The binder covers a helical face of the phage gp6-like head-tail connector protein from Bacillales, along with the loop that follows it. This surface mixes charged, polar and hydrophobic side chains. All structures here are computed, and every change in binding is a model's estimate of the interface, not a measurement.

Target: MIHMTVDENIVKEFKEHVRISHDSENDSLKRKLVASYADIQEKCGSFDINKHSRGKELVFERTRYVINDALEYFDKNFISQLNSLSFELYEPSEEGASDETF

Starting binder: SPTEELRAEIREKVAKFEPQLRQIVRLNLDVLKDPRDLLGMLEQFYAIHGDGNVKRLIEMVEEFLA

A model of the two together, with the target as the first chain:
Amino acid sequence: MIHMTVDENIVKEFKEHVRISHDSENDSLKRKLVASYADIQEKCGSFDINKHSRGKELVFERTRYVINDALEYFDKNFISQLNSLSFELYEPSEEGASDETF
Amino acid sequence: SPTEELRAEIREKVAKFEPQLRQIVRLNLDVLKDPRDLLGMLEQFYAIHGDGNVKRLIEMVEEFLA
Repeated sequence: MIHMTVDENIVKEFKEHVRISHDSENDSLKRKLVASYADIQEKCGSFDINKHSRGKELVFERTRYVINDALEYFDKNFISQLNSLSFELYEPSEEGASDETF
Repeated sequence: SPTEELRAEIREKVAKFEPQLRQIVRLNLDVLKDPRDLLGMLEQFYAIHGDGNVKRLIEMVEEFLA
């Protein structure tokens, strides 16, 4: 339904966060932010990046790691924050043996 | 090695769990030097939610660490 809600405002906020002042890389930055948003949600659970500031911070930090060619260190360096987000977003559900396993 | 075999077993068995639980376990297995420390994290998770699926996950992990 809603794919990724990374809009131009999120790109602008990210650029301010990392102090990029030009517009020449906006499409590339947006793609990286979309990828990071998807990755954080896959690991931790769904959230609205426009309303959840801790989730947004993790998306920004992952994207900074991507830009700095350091992505391999992100999970280890942020494991405590990733776990905390996961605990917050966790939605207990019925035993789901039928949907994914067979 | 026994440690790597333990990681592989846990990773295989969590595939049956809810996606959120599966992903948090897999993430922590990639980060933890000793997979036996996974129980401490799961116990905290259970203390917050009290969810039966988290309890079953703890029980599964305990079987490998016995």

Every swap is in the binder, and each variant is built on and compared with the current lead, initially this starting design.

## Positions 15 and 31

What do Ala15→Ile and Val31→Phe do together? Ala15 has no steady target contact, while Val31, in helix 2, rests against target Asp75, Lys76 and Ile79. Predicted affinity is much lower. Ile15 stays clear and Phe31 loses Ile79, suggesting a poor fit for the ring, though either swap could be responsible.

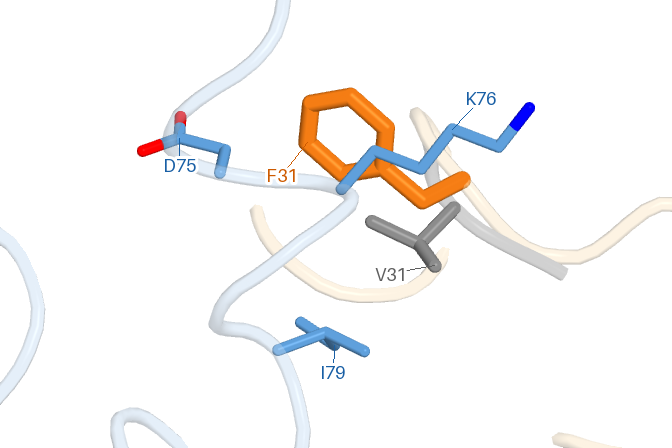
Val31→Phe beside target Asp75, Lys76 and Ile79, with the old side chain gray, the new orange and the target blue. Only one of the repeated predictions is pictured each time, with dashes for its possible hydrogen bonds; only those that persist from model to model count as bonds in the text.

## Serine at 28

How does Asn28→Ser fare, where the helix 2 asparagine touches target Ile79 and hydrogen-bonds to Asn83? The predicted loss is large, and no reliable binding arrangement emerges. Serine may be too short to reach Asn83.

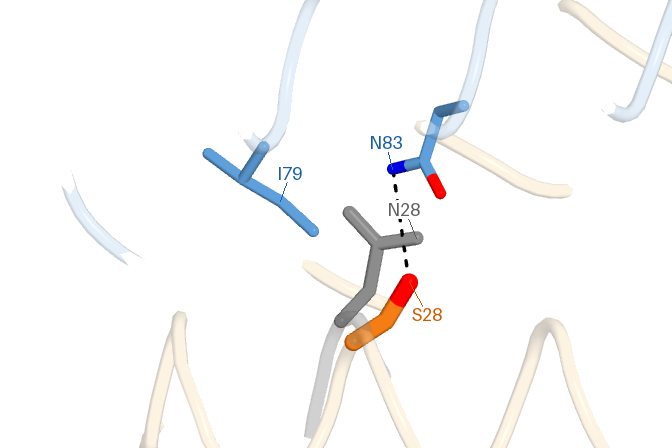
Asn28→Ser near target Ile79 and Asn83.

## Position 28 and helix 4

What about Asn28→Lys, Asn53→His, Val54→Tyr and Arg56→Ile? Asn28 bonds to target Asn83, Asn53 grazes the target's loop, Val54 touches its Tyr90, and Arg56 has no steady partner. The variant underperforms badly in silico, with no dependable pose. Losing Asn28 again could suffice, but the swaps cannot be separated.

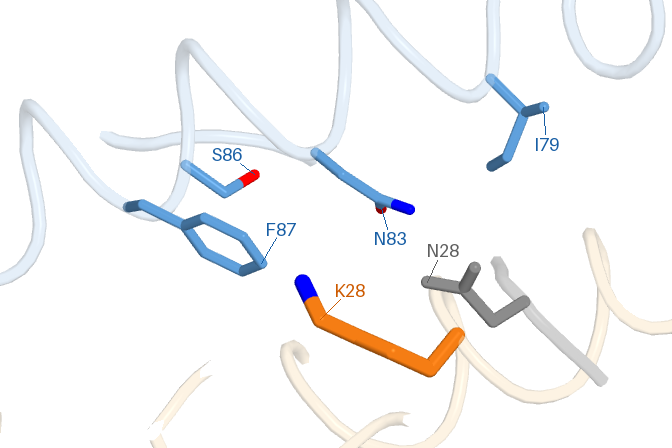
Asn28→Lys, laid onto the earlier pose, near target Ile79, Asn83, Ser86 and Phe87.

## Phenylalanine at 27

Does Leu27→Phe suit a helix 2 site touching target Lys43, Asp75, Ile79 and Leu82? Predicted affinity is higher, and this becomes the current lead. Phe27 keeps all but Ile79, which also trades binder Asn28 for Leu32. The broad ring probably covers Leu82 and the hydrocarbon stem of Lys43 more fully.

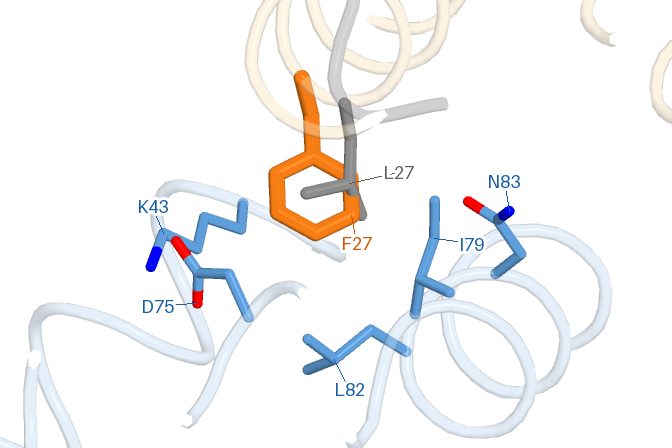
Leu27→Phe among target Lys43, Asp75, Ile79, Leu82 and Asn83.

## Across helices 2 and 3

What follows from Ile24→Leu, Asn28→Tyr, Val31→Ala and Phe45→Met? On the target, the originals meet Ser86, Asn83, the patch around Ile79, and the Phe87 and Tyr90 rings, respectively. The set is predicted to diminish binding sharply, leaving placement uncertain. Reshaping so many contacts at once may be too disruptive.

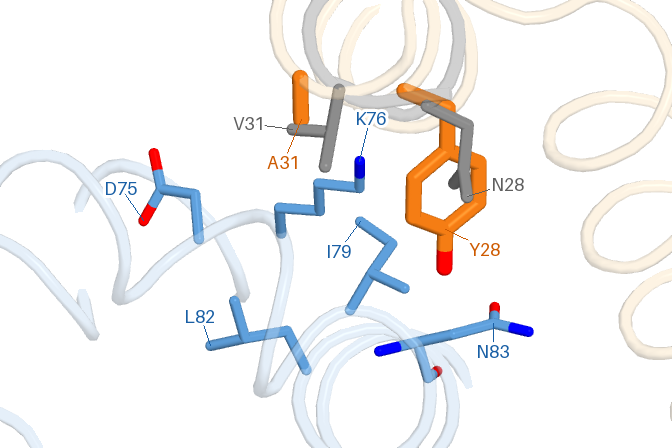
Asn28→Tyr and Val31→Ala near target Asp75, Lys76, Ile79, Leu82 and Asn83.

## Acids at 21 and 27

How do Leu21→Glu and Phe27→Asp compare? Leu21 lies against target Tyr90, and Phe27 against Lys43, Asp75 and Leu82. A large predicted loss follows, without a trustworthy pose. Both swaps replace hydrophobic packing with charge, and Asp27 might also repel target Asp75.

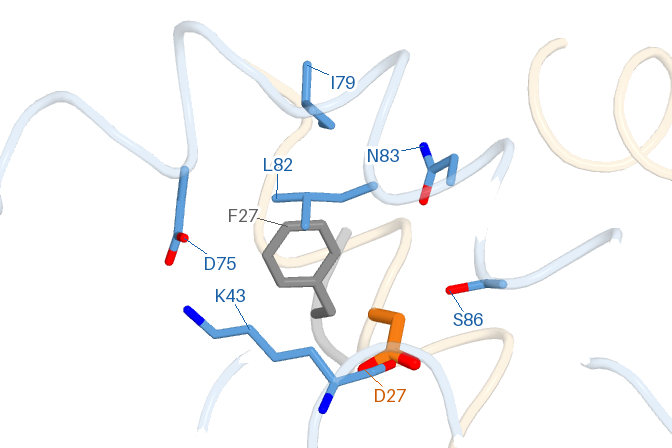
Phe27→Asp, laid onto the earlier pose, near target Lys43, Asp75, Ile79 and Leu82.

## Positions 20 and 24

What comes of Gln20→Val with Ile24→Tyr? In helix 2, Gln20 touches target Tyr90 and hydrogen-bonds to the backbone of Leu89 and Glu91, while Ile24 contacts Ser86. Predicted affinity is far lower, and the complex is unresolved. Tyrosine may crowd the target helix, though valine's effect is not isolated.

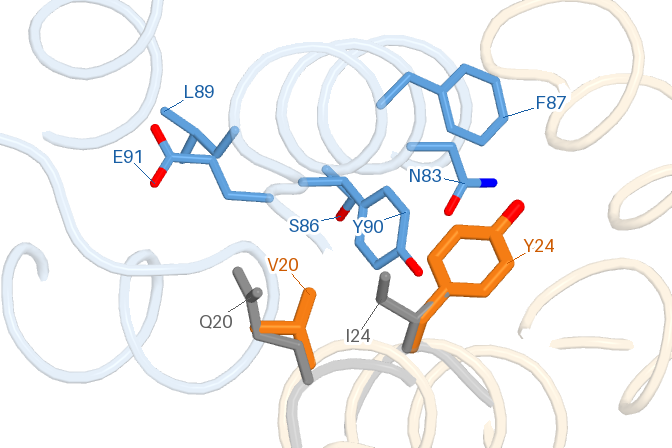
Gln20→Val and Ile24→Tyr near target Ser86, Leu89, Tyr90 and Glu91.

## Asparagine at 24

What if Ile24→Asn alone changes the contact with target Ser86? The variant underperforms in silico. Asn24 hydrogen-bonds to target Asn83, but binder Met41 leaves Phe87 for Asn83, and binder Gln23 loses Lys43. The new bond apparently fails to repay the lost packing.

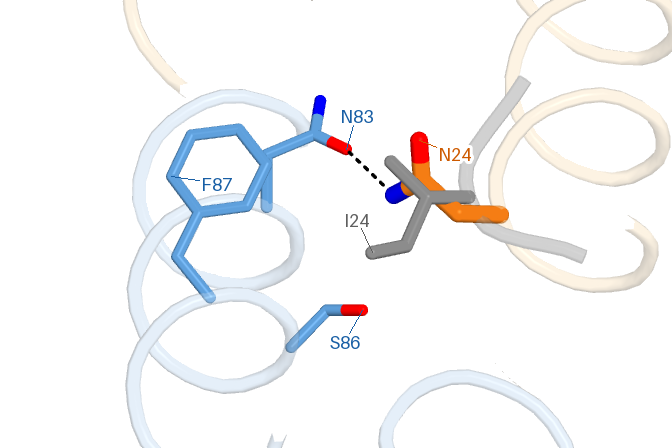
Ile24→Asn beside target Asn83, Ser86 and Phe87.

## Methionine at 55

Does Lys55→Met matter, at a helix 4 position without steady target contact? Predicted affinity is essentially unchanged, and the current lead stays. Methionine finds no partner either, which likely explains the indifference.

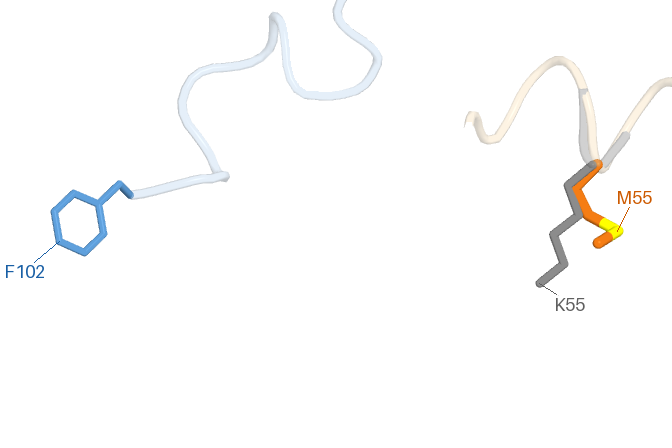
Lys55→Met with target Phe102.

## Positions 27 and 45

How does Phe27→Leu work with Phe45→Trp? Phe27 meets target Lys43, Asp75 and Leu82, while Phe45, in helix 3, meets Phe87 and Tyr90. The pair is predicted to diminish binding greatly. Leu27 regains Ile79, and Trp45 keeps both aromatic partners. Undoing the earlier gain probably costs something, and tryptophan's bulk may add strain.

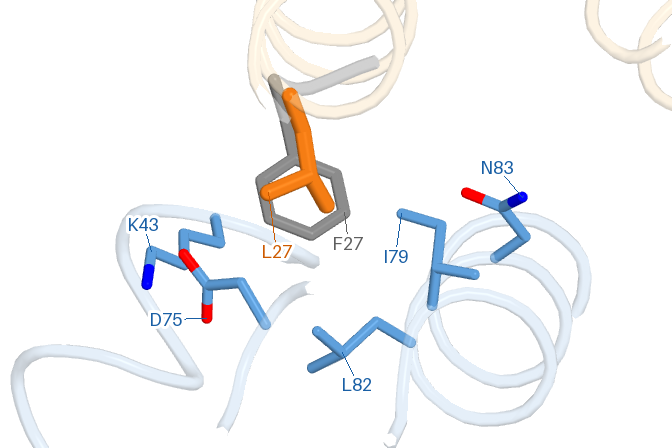
Phe27→Leu among target Lys43, Asp75, Ile79, Leu82 and Asn83.

## Arginine at 31

What does Val31→Arg bring to valine's place against target Asp75, Lys76 and Ile79? It brings a large predicted loss. Arg31 forms a salt bridge with Asp75, but loses the other two partners and nears the target's positive Lys43. Repulsion and lost packing plausibly outweigh the bridge.

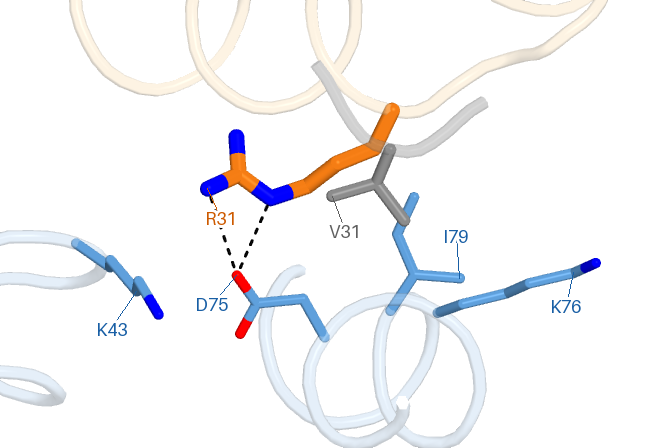
Val31→Arg near target Lys43, Asp75, Lys76 and Ile79.

## Glycines at 18 and 20

What happens with Glu18→Gly and Gln20→Gly? Glu18, in a loop, hydrogen-bonds to target Tyr90 and Ser93, and Gln20 to the backbone of Leu89 and Glu91. The variant outperforms in silico and becomes the current lead. The pose shifts: Gly18 brushes target Glu95 and Ser98, Gly20's backbone bonds to Glu95, and binder Leu21, Asp51 and Val54 stop packing against Tyr90. Added room or flexibility may let the target's acidic loop settle differently, though neither glycine earns separate credit.

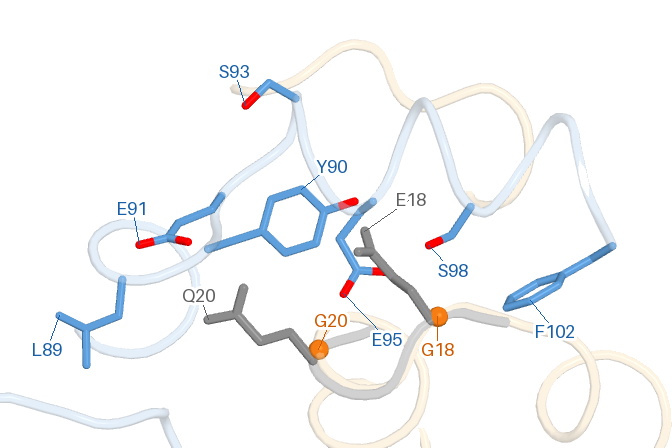
Glu18→Gly and Gln20→Gly along the target stretch including Tyr90, Ser93, Glu95 and Ser98.

## Around helix 2

How about Lys16→Arg, Phe17→Ser, Leu21→Phe and Leu32→Gly? The first two lack steady contacts, Leu21 skims target Tyr90 and Glu95, and Leu32 touches Ile79. Predicted affinity is much lower, with no convincing pose. Removing two hydrophobic side chains could loosen the fold or the interface, but the cause is unclear.

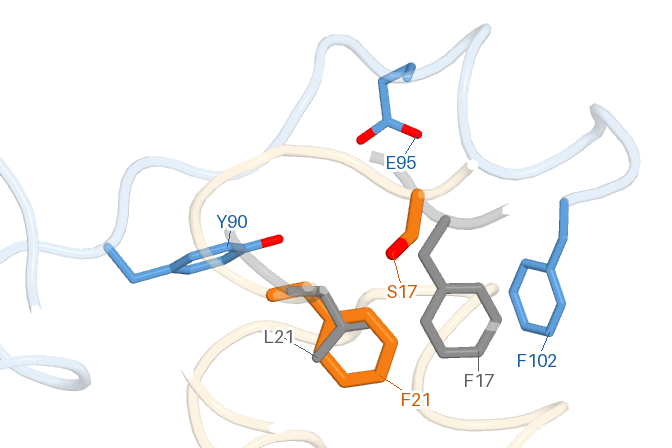
Leu21→Phe and Phe17→Ser near target Tyr90, Glu95 and Phe102.

## Valine at 28

Can Asn28→Val stand in for the contact with target Ile79 and the hydrogen bond to Asn83? The predicted loss is severe, and the binder has no settled placement. Valine's side chain cannot hydrogen-bond; since serine, lysine and tyrosine variants also fall, asparagine's particular reach and amide seem important.

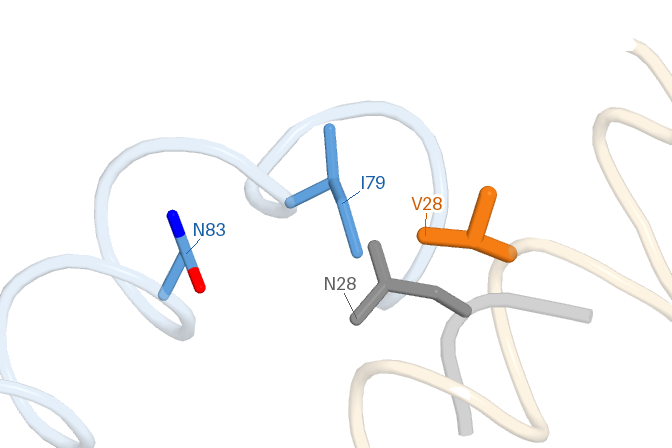
Asn28→Val near target Ile79 and Asn83.

## Asparagine at 45

What does Phe45→Asn do to the packing with target Phe87 and Tyr90? It is predicted to diminish binding sharply. The pose shifts and Asn45 keeps only Phe87, while binder Ile48 and His49 lose their hold on these residues. Phenylalanine likely anchors the whole cluster.

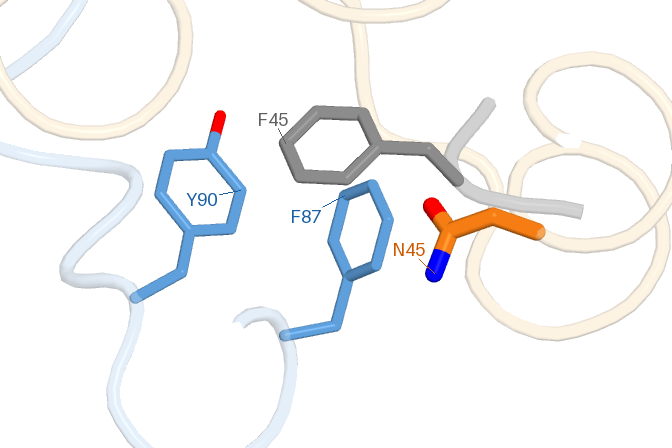
Phe45→Asn beside target Phe87 and Tyr90.

## Leucine at 60

Is Met60→Leu felt, given that this helix 4 methionine has no steady target contact? Predicted affinity is far lower. Leucine has no steady contact either, so the contacts do not explain the drop.

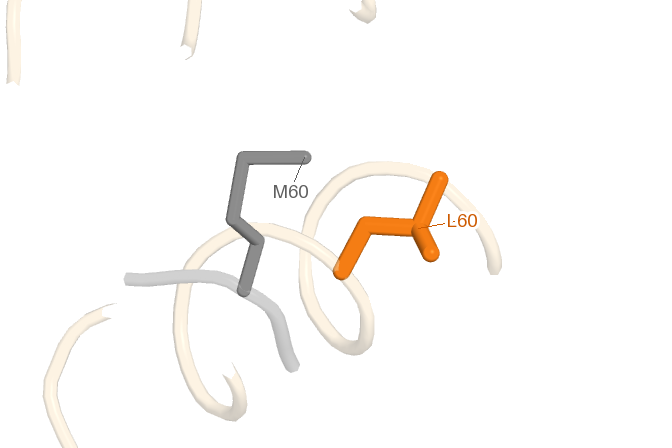
Met60→Leu, with the old binder laid onto the new pose and no target residue close enough to draw.

## Positions 3, 22, 23 and 51

What results from Thr3→Ala, Arg22→Lys, Gln23→Arg and Asp51→Asn? The first two lack steady partners, Gln23 grazes target Glu42 and Lys43, and Asp51 hydrogen-bonds to Tyr90. A predicted gain makes this the current lead. Arg23 lies along Lys43 and bonds to the backbone of Cys44, while Asn51 only brushes Tyr90. Binder Ile24 gains target Phe87, and binder Lys13 and Arg56 engage target Phe102. The wider interface may help, but no single swap can claim it.

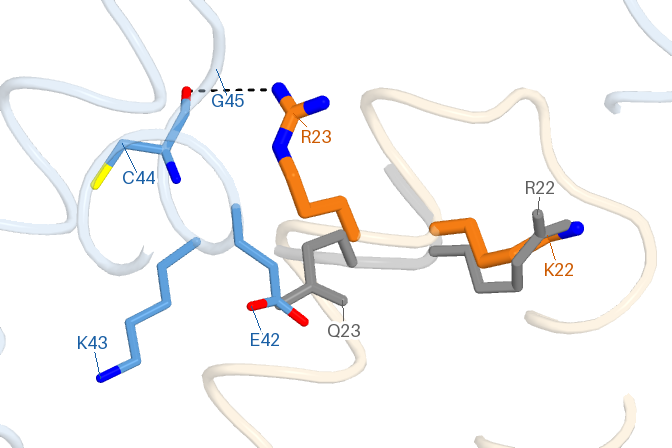
Gln23→Arg and Arg22→Lys near target Glu42, Lys43, Cys44 and Gly45.

## Glutamine at 23

What does Arg23→Gln change, where arginine touches target Lys43 and bonds to the backbone of Cys44? Predicted affinity holds about level, so the current lead keeps Arg23. Gln23 retains Lys43 without the bond, suggesting that arginine contributes little to the preceding gain.

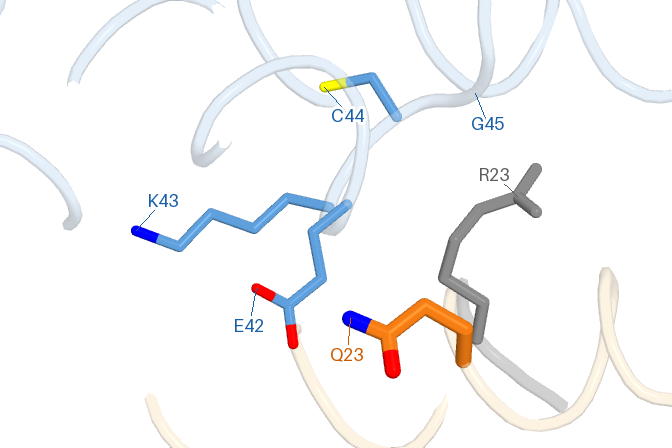
Arg23→Gln near target Glu42, Lys43, Cys44 and Gly45.

## What the target wants

The best design carries Thr3→Ala, Glu18→Gly, Gln20→Gly, Arg22→Lys, Gln23→Arg, Leu27→Phe and Asp51→Asn. Its modelled interface is confident, and its predicted affinity is far higher than at the start.

Final binder: SPAEELRAEIREKVAKFGPGLKRIVRFNLDVLKDPRDLLGMLEQFYAIHGNGNVKRLIEMVEEFLA

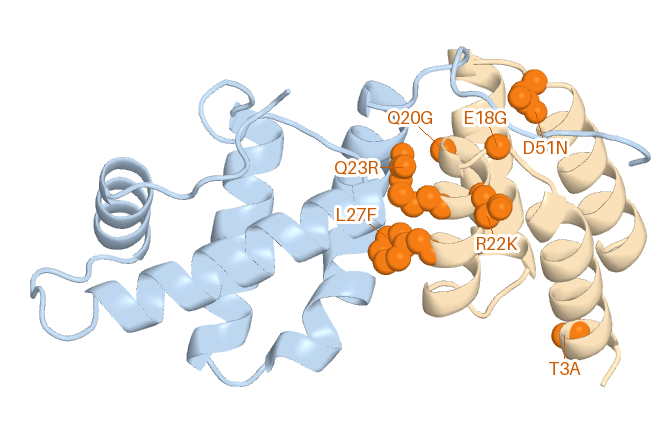
The final complex, target pale blue and binder pale orange, with changed side chains as orange spheres.

On helix 2, the predictions favor hydrophobic Ile24 against target Ser86, Phe87 and Tyr90, aromatic Phe27 between Lys43 and Leu82, Asn28's amide facing Asn83, and compact Val31 against Ile79. On helix 3, they favor Phe45 at target Phe87 and Tyr90, supported by binder Met41, Ile48 and His49. The glycine pair at 18 and 20 suits the target's loop, while positions 23 and 55 tolerate the alternatives tried.

In the final model, binder Lys13, Phe17, Arg56, Leu57 and Met60 surround target Phe102, which may hint at why methionine is preferred at 60. The predictions argue against replacing Asn28, putting a long, charged side chain at 31, or trading the packing at 24 and 45 for small polar groups.